User: What chemical problem does this site on the Bacillaceae general stress protein pose?

Reply: Its strands and loops mix greasy side chains with charged groups and exposed backbone. A minibinder has to cover the nonpolar patches without stranding polar groups away from water. All structures and outcomes here are computed, with no experimental measurement behind them.

User: The target is: MNKQQLEEKVHQILDNYQIGTLASIKDNKPFSRYMTFFHEGLHLYSATNKDTHKVEDLKENNQVHILIGFEHKGLQDSYLEIEGKAEVKESSDMKQKVWNNDLEPWFEGPDDPNYVVLDITPTEIRLMNERDHQPHVLEI

The starting binder is: MSESLWREIRRRQLRAMEVLAQLRRVLADGDDDDDAIREIIDAMRDLGYFGDDFDDDKTVAAVRALLRLM

Backbone model:
């Protein structure tokens, strides 16, 4: 798989799956939760509630691990493993940029004081396949 | 990140994705009443996956809406 093919597959997965899992680290222990991800190129964003432990934890250790696209469907089951760094963004400009109607079950609007954005910069993206134990690493 | 922490992260993340795949199957089969979805989410909470930032009713509604888009 060449770099262009890998990038196309990565974008295809990010386009087709919005729900994934995010792991954060506190006291050298992992804590994971489902989150909804939006992307702009390879850059990721997620809306979250300001008053949660994950937000406090990410301010102390910004390393994150993300899985997205895993369905356990046999031969065509490819998914992404993403390592990155998350910043908590509270600015109105960032909140407006990320806001969309999919957030309405969770927040009252882009100005909801509990709504903040995780701005996630990938440091490594791996295309995983359950049958091939050698991931394809996208150079960033 | 240590190898033991990395292996723990991968194990937890893959388990969560397996449960999410089960939720998607329930919704695709049309057996999507709130009790069935809540039972699966309750099992995940008992395993400690969702943590303290989980709101049962709001999360069930949000997961249902988002999974129909997938």
């Amino acid at each position: 798989m060449n770099k262009q093919q890998l990038e196309e597959k990565v974008h295809q997965i990010l386009d087709n799956y919005q729900i994934g899992t995010l792991a954060s680290i506190k006291d050298n222990k992992p804590f994971s939760r489902y989150m909804t991800f939006f992307h702009e190129g390879l850059h990721l964003y997620s809306a979250t509630n300001k008053d949660t432990h994950k937000v406090e934890d990410l301010k102390e250790n910004n390393q994150v691990h993300i899985l997205i696209g895993f369905e356990h469907k046999g031969l065509q089951d490819s998914y992404l493993e993403i390592e990155g760094k998350a910043e908590v963004k509270e600015s109105s400009d960032m909140k407006q940029k990320v806001w969309n109607n999919d957030l309405e079950p969770w927040f009252e609007g882009p100005d909801d004081p509990n709504y903040v954005v995780l701005d996630i910069t990938p440091t490594e993206i791996r295309l995983m396949n359950e049958r091939d134990h050698q991931p394809h690493v996208l150079e960033i | 990140m240590s190898e033991s922490l990395w292996r723990e992260i991968r194990r937890r993340q893959l388990r969560a994705m397996e449960v999410l795949a089960q939720l998607r199957r329930v919704l695709a089969d049309g057996d999507d009443d709130d009790d069935a979805i809540r039972e699966i989410i309750d099992a995940m909470r008992d395993l400690g996956y969702f943590g303290d930032d989980f709101d049962d009713d709001k999360t069930v509604a949000a997961v249902r809406a988002l999974l129909r888009l997938m």

Each design edits the best binder so far, the baseline. Do L5Q and L20K make a better binder?

Reply: No, a far worse one is predicted, with no reliable pose. In helix 1, Leu5 originally rests on the target's Ile25 and Asn28 to Pro30, and Leu20 on its Ile19 and Tyr34. Placing a charge against that second, greasy patch may be costly, but neither edit is isolated.

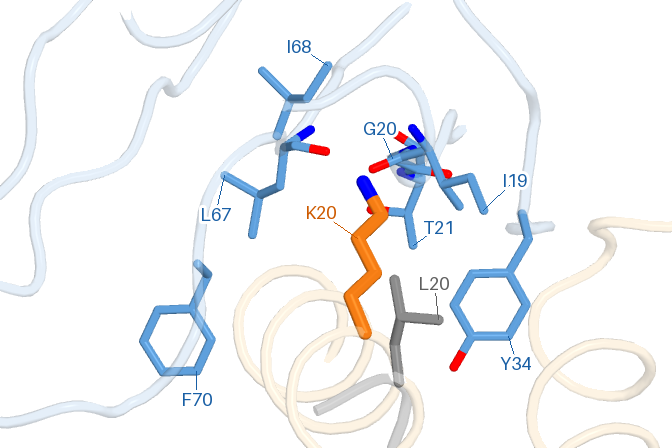
L20K overlaid on the earlier pose near Ile19 and Tyr34, with the old side chain gray, the new one orange and target residues blue. Dashes in these pictures mark polar contacts in a single prediction; the text counts only contacts that most of the models share.

User: Is the A36R, Y49A version better than the baseline?

Reply: Yes, it is predicted to be better, and becomes the baseline. Loop residue Tyr49 lies across the target's Ser32, Arg33 and Tyr34. Ala49 touches only Tyr34 but forms a backbone-to-backbone hydrogen bond with it, perhaps because the loop can settle closer. Position 36, in helix 2, has no lasting contact either way, though it may contribute.

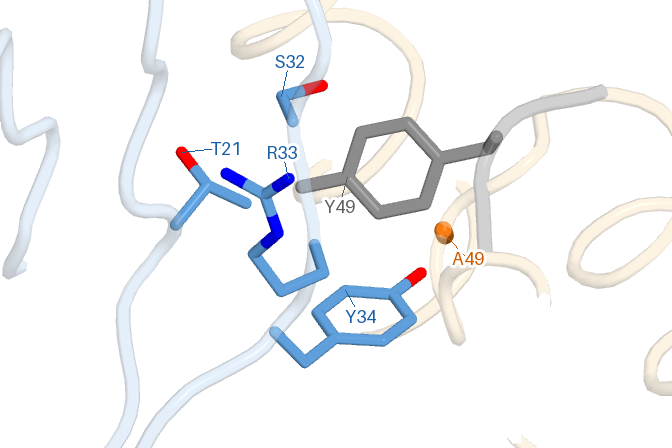
Y49A beside the target's Ser32, Arg33 and Tyr34.

User: Before I order Q13E with D53E, do they hurt binding?

Reply: No, the prediction is essentially neutral. Gln13, in helix 1, hydrogen-bonds to both backbone and side chain of the target's Thr21 and His65. Glutamate lacks the amide donor and keeps only the His65 side-chain bond, yet still packs there. In the binder's loop, Glu53 preserves the salt bridge to the target's Lys54.

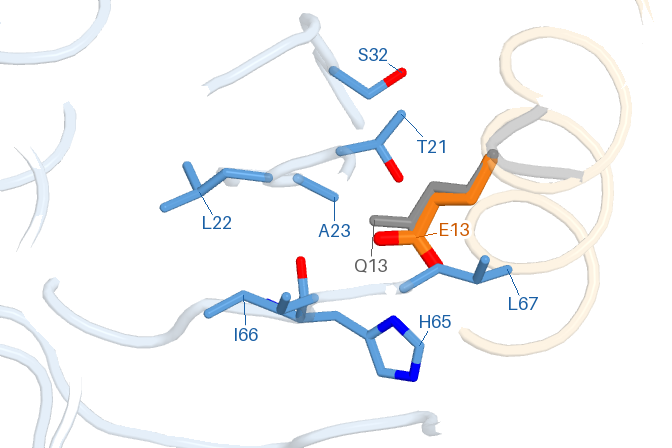
Q13E near the target's Thr21, His65 and Leu67.

User: Do I9T and D53E improve the binder?

Reply: No, it is predicted to be no different. Ile9, in helix 1, touches the target's Ala23, Pro30 and His65, while the smaller, polar threonine reaches only Pro30. Glu53 lacks the salt bridge this time. These contacts seem to have some slack.

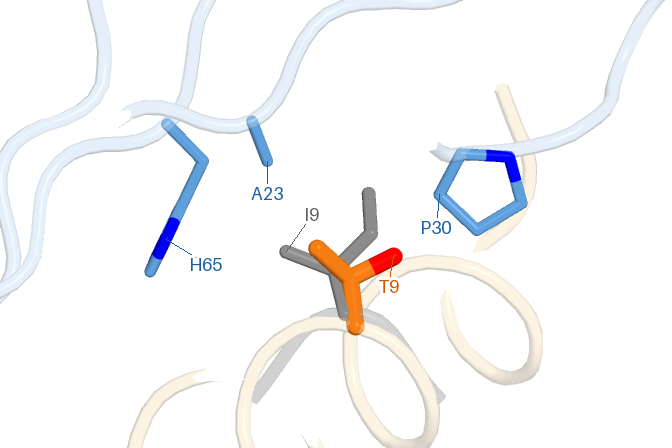
I9T beside the target's Ala23, Pro30 and His65.

User: How does F50I with D53E compare with the baseline?

Reply: They are on par in the predictions. Loop residue 50 leans on the target's Tyr34 as either phenylalanine or isoleucine, suggesting that a ring is optional. Glu53 again lacks the bridge and only grazes the target's Thr52.

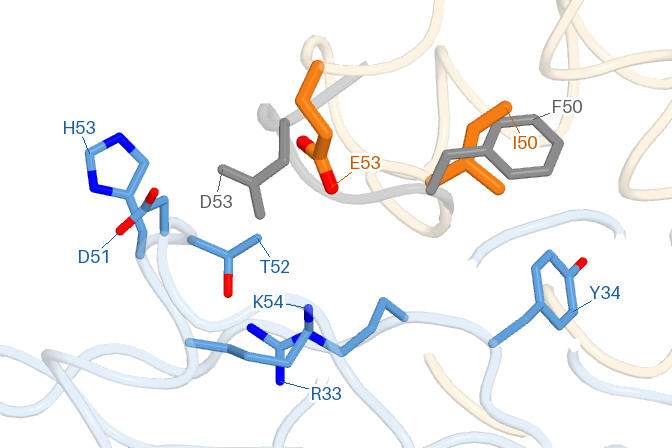
F50I and D53E near the target's Tyr34, Thr52 and Lys54.

User: Would E18D and A49I hurt?

Reply: Yes, predicted binding suffers. Ile49 still touches the target's Tyr34 but loses the backbone hydrogen bond, which tyrosine here also lacks, so bulk may hold the loop away. In helix 1, the shorter Asp18 only brushes the target's Phe70, where Glu18 packs. Either loss could matter.

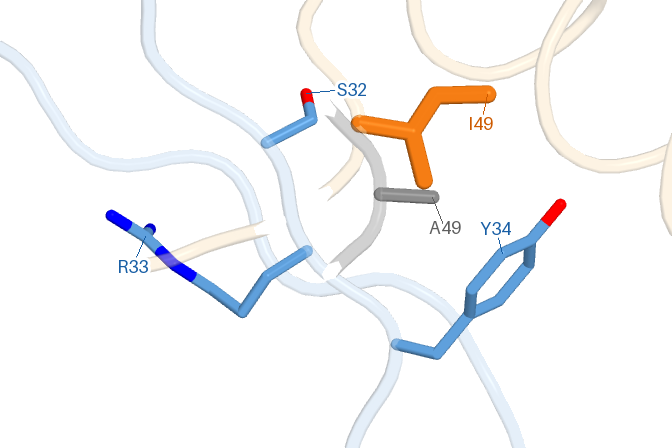
A49I beside the target's Ser32, Arg33 and Tyr34.

User: Do Q13S and L69Y make a better binder?

Reply: No, the modelled result is about the same. Ser13 keeps a hydrogen bond to the target's Thr21 but no longer reaches His65. In helix 3, Tyr69 retains leucine's contacts with the target's Ile19, Thr36 and Asp102, adds Gln18 and hydrogen-bonds to Asp102. Gain and loss may cancel.

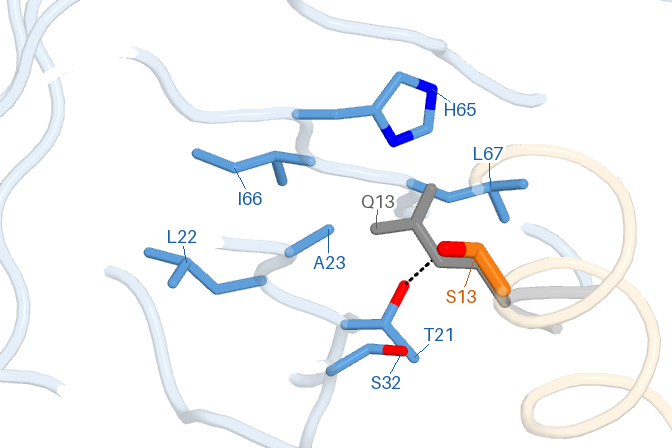
Q13S near the target's Thr21, His65 and Leu67.

User: Does L5Y with L14F beat the baseline?

Reply: No, it is predicted to be far poorer, and no dependable pose emerges. Leu14, in helix 1, normally nestles against the target's Leu67, Phe70 and Tyr79, and Leu5 against its Ile25 and Pro30. Two larger rings might disturb how the helix sits.

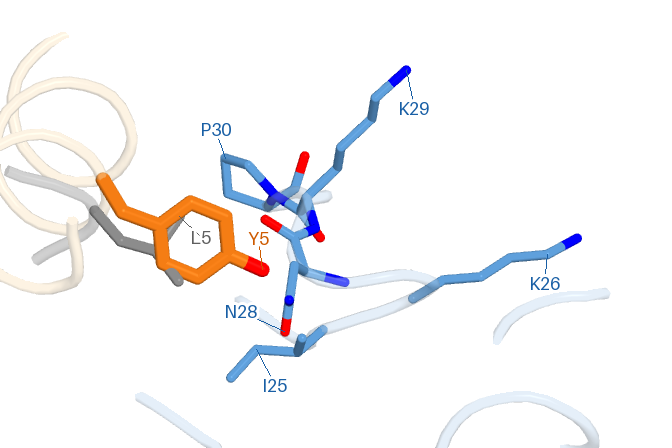
L5Y near the target's Ile25, Asn28, Lys29 and Pro30.

User: Is there a cost to ordering L5Y with W6Y?

Reply: Yes, a large predicted one. Tyr5 hydrogen-bonds to the backbone of the target's Asn28 but leaves Ile25 and Lys29. Next along the helix, Tyr6 keeps tryptophan's contact with the target's His65 and swaps Glu83 packing for hydrogen bonds to Glu81 and Arg126. Such bonds may not repay the water they displace. Tyr5, shared with the previous design, is a suspect.

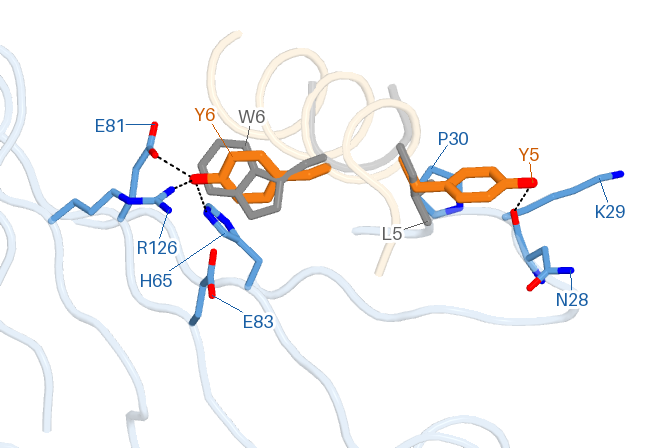
L5Y and W6Y near the target's Asn28, Pro30, His65, Glu81 and Arg126.

User: Do L5F and D53E help?

Reply: No, they are predicted to make no difference. Phe5 keeps leucine's packing on the target's Ile25, Lys29 and Pro30, so a ring alone seems acceptable. Glu53 holds the salt bridge and adds a hydrogen bond to the target's Thr48, without evident benefit.

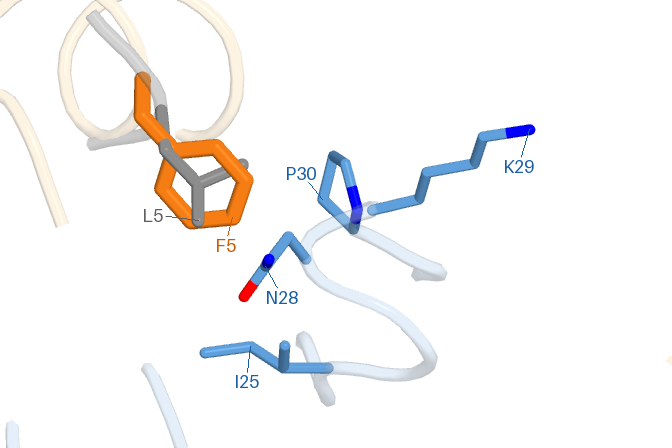
L5F beside the target's Ile25, Lys29 and Pro30.

User: Is the A16G, L69Q version the better binder?

Reply: No, it is expected to be poorer. In helix 1, Gly16 keeps the backbone hydrogen bond to the target's Tyr34 but has no methyl to pack there, and glycine tends to loosen helices. Polar Gln69 gives up the target's Ile19 and Thr36. The binder's Ala49 also loses its backbone bond, so several causes are plausible.

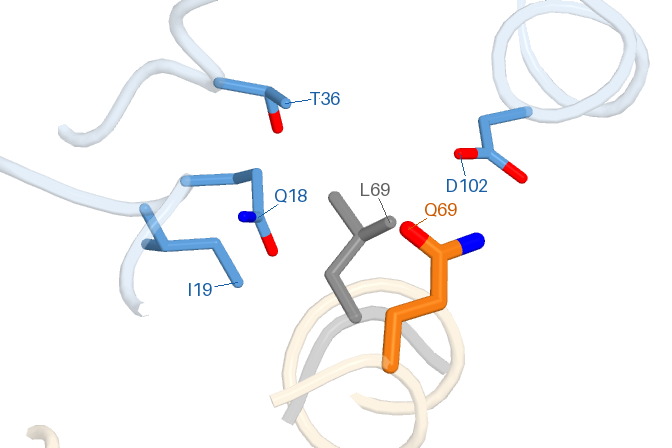
L69Q near the target's Gln18, Ile19, Thr36 and Asp102.

User: Would L20F and R68Y harm binding?

Reply: No, the computed effect is neutral. Phe20 keeps the target's Tyr34 and reaches Ile19, while the binder's Leu69 slips off Ile19 and Thr36, perhaps an even trade. In helix 3, Arg68 only skims the target's Pro105, and Tyr68 finds no stable partner.

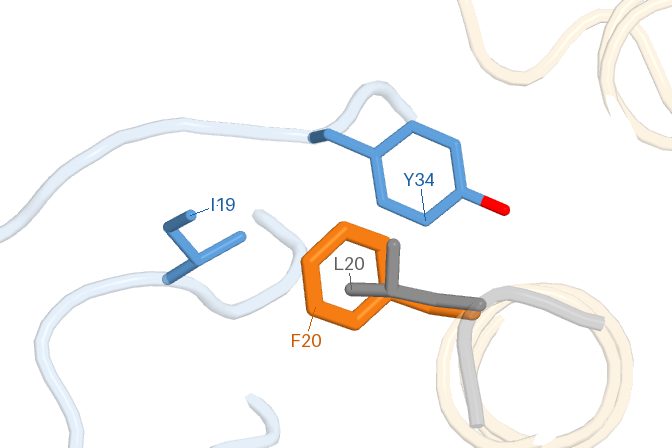
L20F beside the target's Ile19 and Tyr34.

User: Do E8P and F50L improve things?

Reply: No, the prediction is far worse, without a trustworthy pose. Glu8 hardly meets the target's Pro30, but it sits within helix 1, where proline removes a backbone hydrogen-bond donor. That seems likelier to matter than changing Phe50 on the target's Tyr34, since isoleucine is tolerated there.

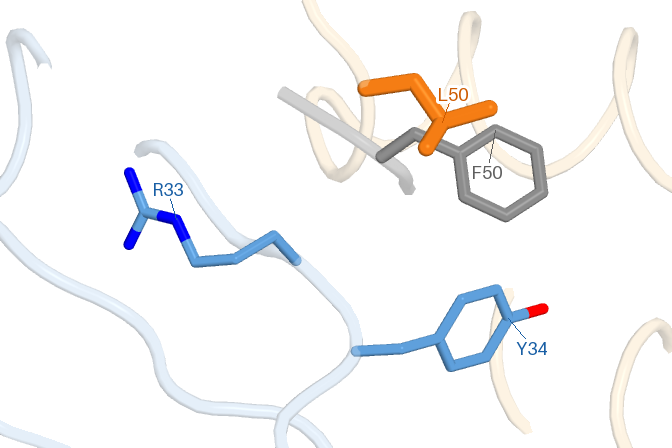
F50L overlaid on the earlier pose near the target's Arg33 and Tyr34.

User: Does I9V with V19L outdo the baseline?

Reply: Yes, it is predicted to bind better, and both edits carry forward. Val9 retains isoleucine's contacts with the target's Ala23, Pro30 and His65, while position 19 only grazes its Tyr34 before and after. The contacts do not explain the gain, though leucine's greater helix preference might steady helix 1.

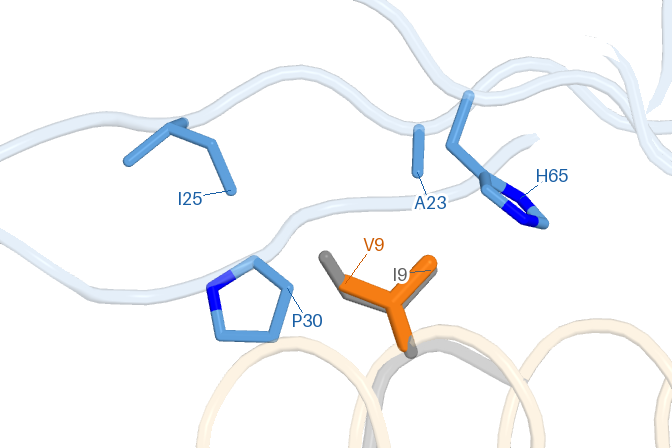
I9V among the target's Ala23, Pro30 and His65.

User: Before I order R10E and L14S, do they hurt?

Reply: Yes, predicted binding suffers. In helix 1, Arg10 forms a salt bridge with the target's Glu81, whereas Glu10 sets like charges together. Ser14 is small and polar, and largely vacates the target's Leu67, Phe70 and Tyr79. Both changes plausibly contribute.

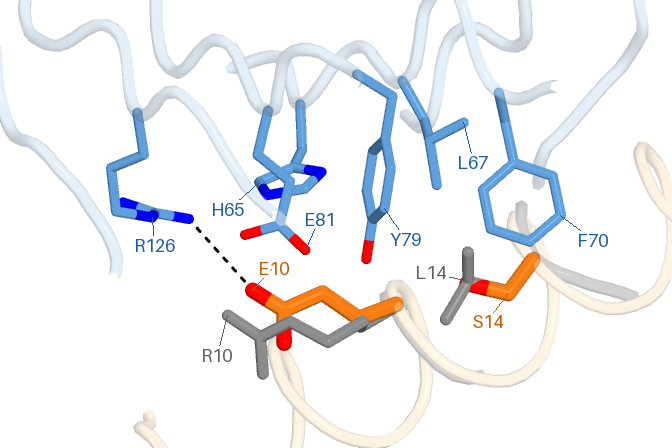
R10E and L14S near the target's Leu67, Phe70, Tyr79 and Glu81.

User: Do A16M and D52H make a better binder?

Reply: No, the predictions show no real difference. Met16 keeps its hold on the target's Tyr34 and spreads onto Thr21, Ser32 and Arg33. In the binder's loop, His52 loses aspartate's hydrogen bonds to the target's His53, and the neighbouring salt bridge goes too. The extra packing may offset that.

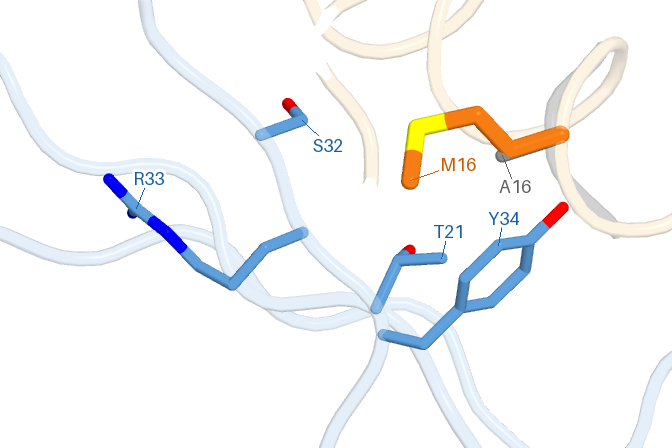
A16M beside the target's Thr21, Ser32, Arg33 and Tyr34.

User: Is the L5Q, F54I version better than the baseline?

Reply: Yes, it is the better predicted binder and the new baseline. Gln5 trades leucine's packing for a hydrogen bond to the backbone of the target's Asn28, and the binder's Met1 moves onto the target's Pro30. Loop residue Ile54 drops phenylalanine's contact with the target's Trp106. Tyr5 makes a similar bond in a poor design, so that bond alone is no explanation. The result also points toward Lys20 as the first design's problem.

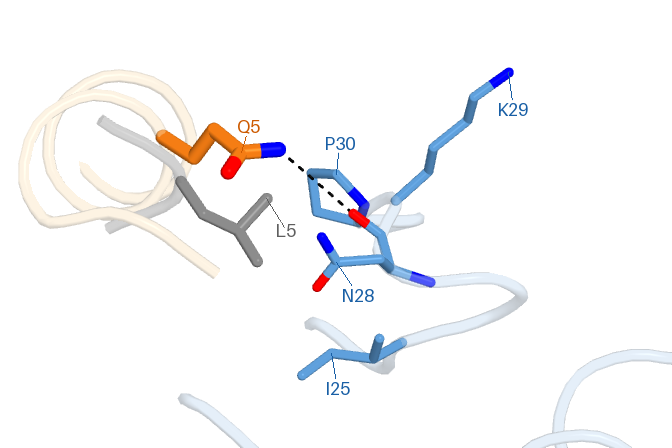
L5Q near the target's Ile25, Asn28 and Pro30.

User: Would ordering E18R with F50Q cost anything?

Reply: Yes, predicted binding suffers greatly. Arg18 packs on the target's Phe70 as glutamate does, though with reversed charge. Gln50 leaves the target's Tyr34, as does the binder's Met17. Lost nonpolar cover on that ring is a plausible cause, but the charge change may also count.

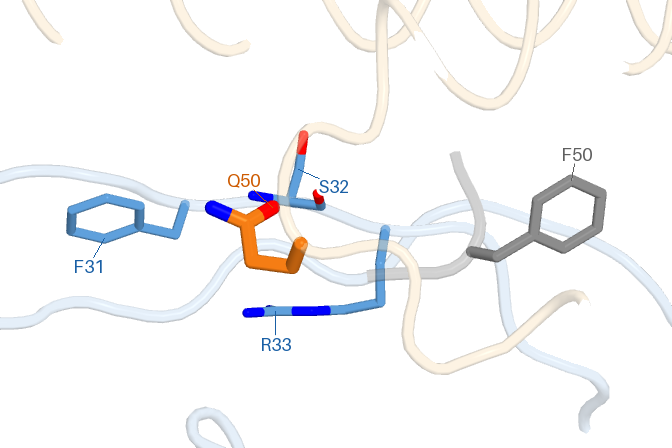
F50Q near the target's Phe31, Ser32 and Arg33, with the old binder overlaid on the new pose.

User: Do L14F and A65I improve the binder?

Reply: No, it is predicted to be worse. Phe14 touches the same target residues as leucine: Leu67, Phe70 and Tyr79. In helix 3, Ile65 adds the target's Pro105 to alanine's Trp106 contact. The contacts offer little explanation, though crowding is possible, and both designs with Phe14 fare poorly.

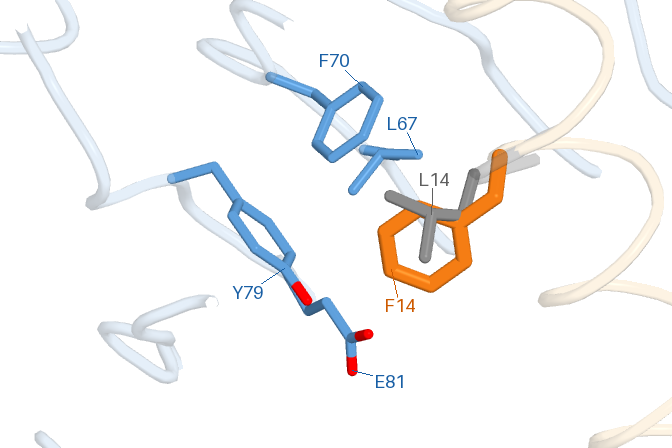
L14F against the target's Leu67, Phe70 and Tyr79.

User: Which design is best overall?

Reply: The one carrying L5Q, I9V, V19L, A36R, Y49A and F54I, which is predicted to bind far better than the start, with a confidently modelled interface.

Its sequence is: MSESQWREVRRRQLRAMELLAQLRRVLADGDDDDDRIREIIDAMRDLGAFGDDIDDDKTVAAVRALLRLM

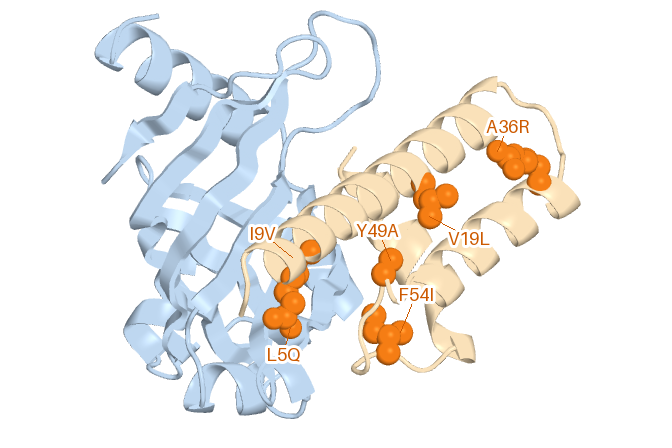
The final complex, with the target pale blue, the binder pale orange and side chains that differ from the start as orange spheres.

User: What does this target want from a binder?

Reply: The predictions favor nonpolar cover for the target's Tyr34 and Ile19, supplied by the binder's Ala16, Met17, Leu20, Phe50, Leu66 and Leu69. A small residue at binder position 49 appears to let the loop pair with that tyrosine's backbone. Along helix 1, they favor valine at 9, leucine at 14 for the target's Leu67, Phe70 and Tyr79, and arginine at 10 opposite its Glu81. The binder's Gln5 and Gln13 bond to target backbone, although position 13 tolerates change, as does 53.

Since every edit comes paired, the warnings are inferences. On the binder, the predictions argue against proline within helix 1, tyrosine at 5, an acid at 10, serine or phenylalanine at 14, glycine at 16, lysine at 20, bulk at 49, and glutamine at 50 or 69.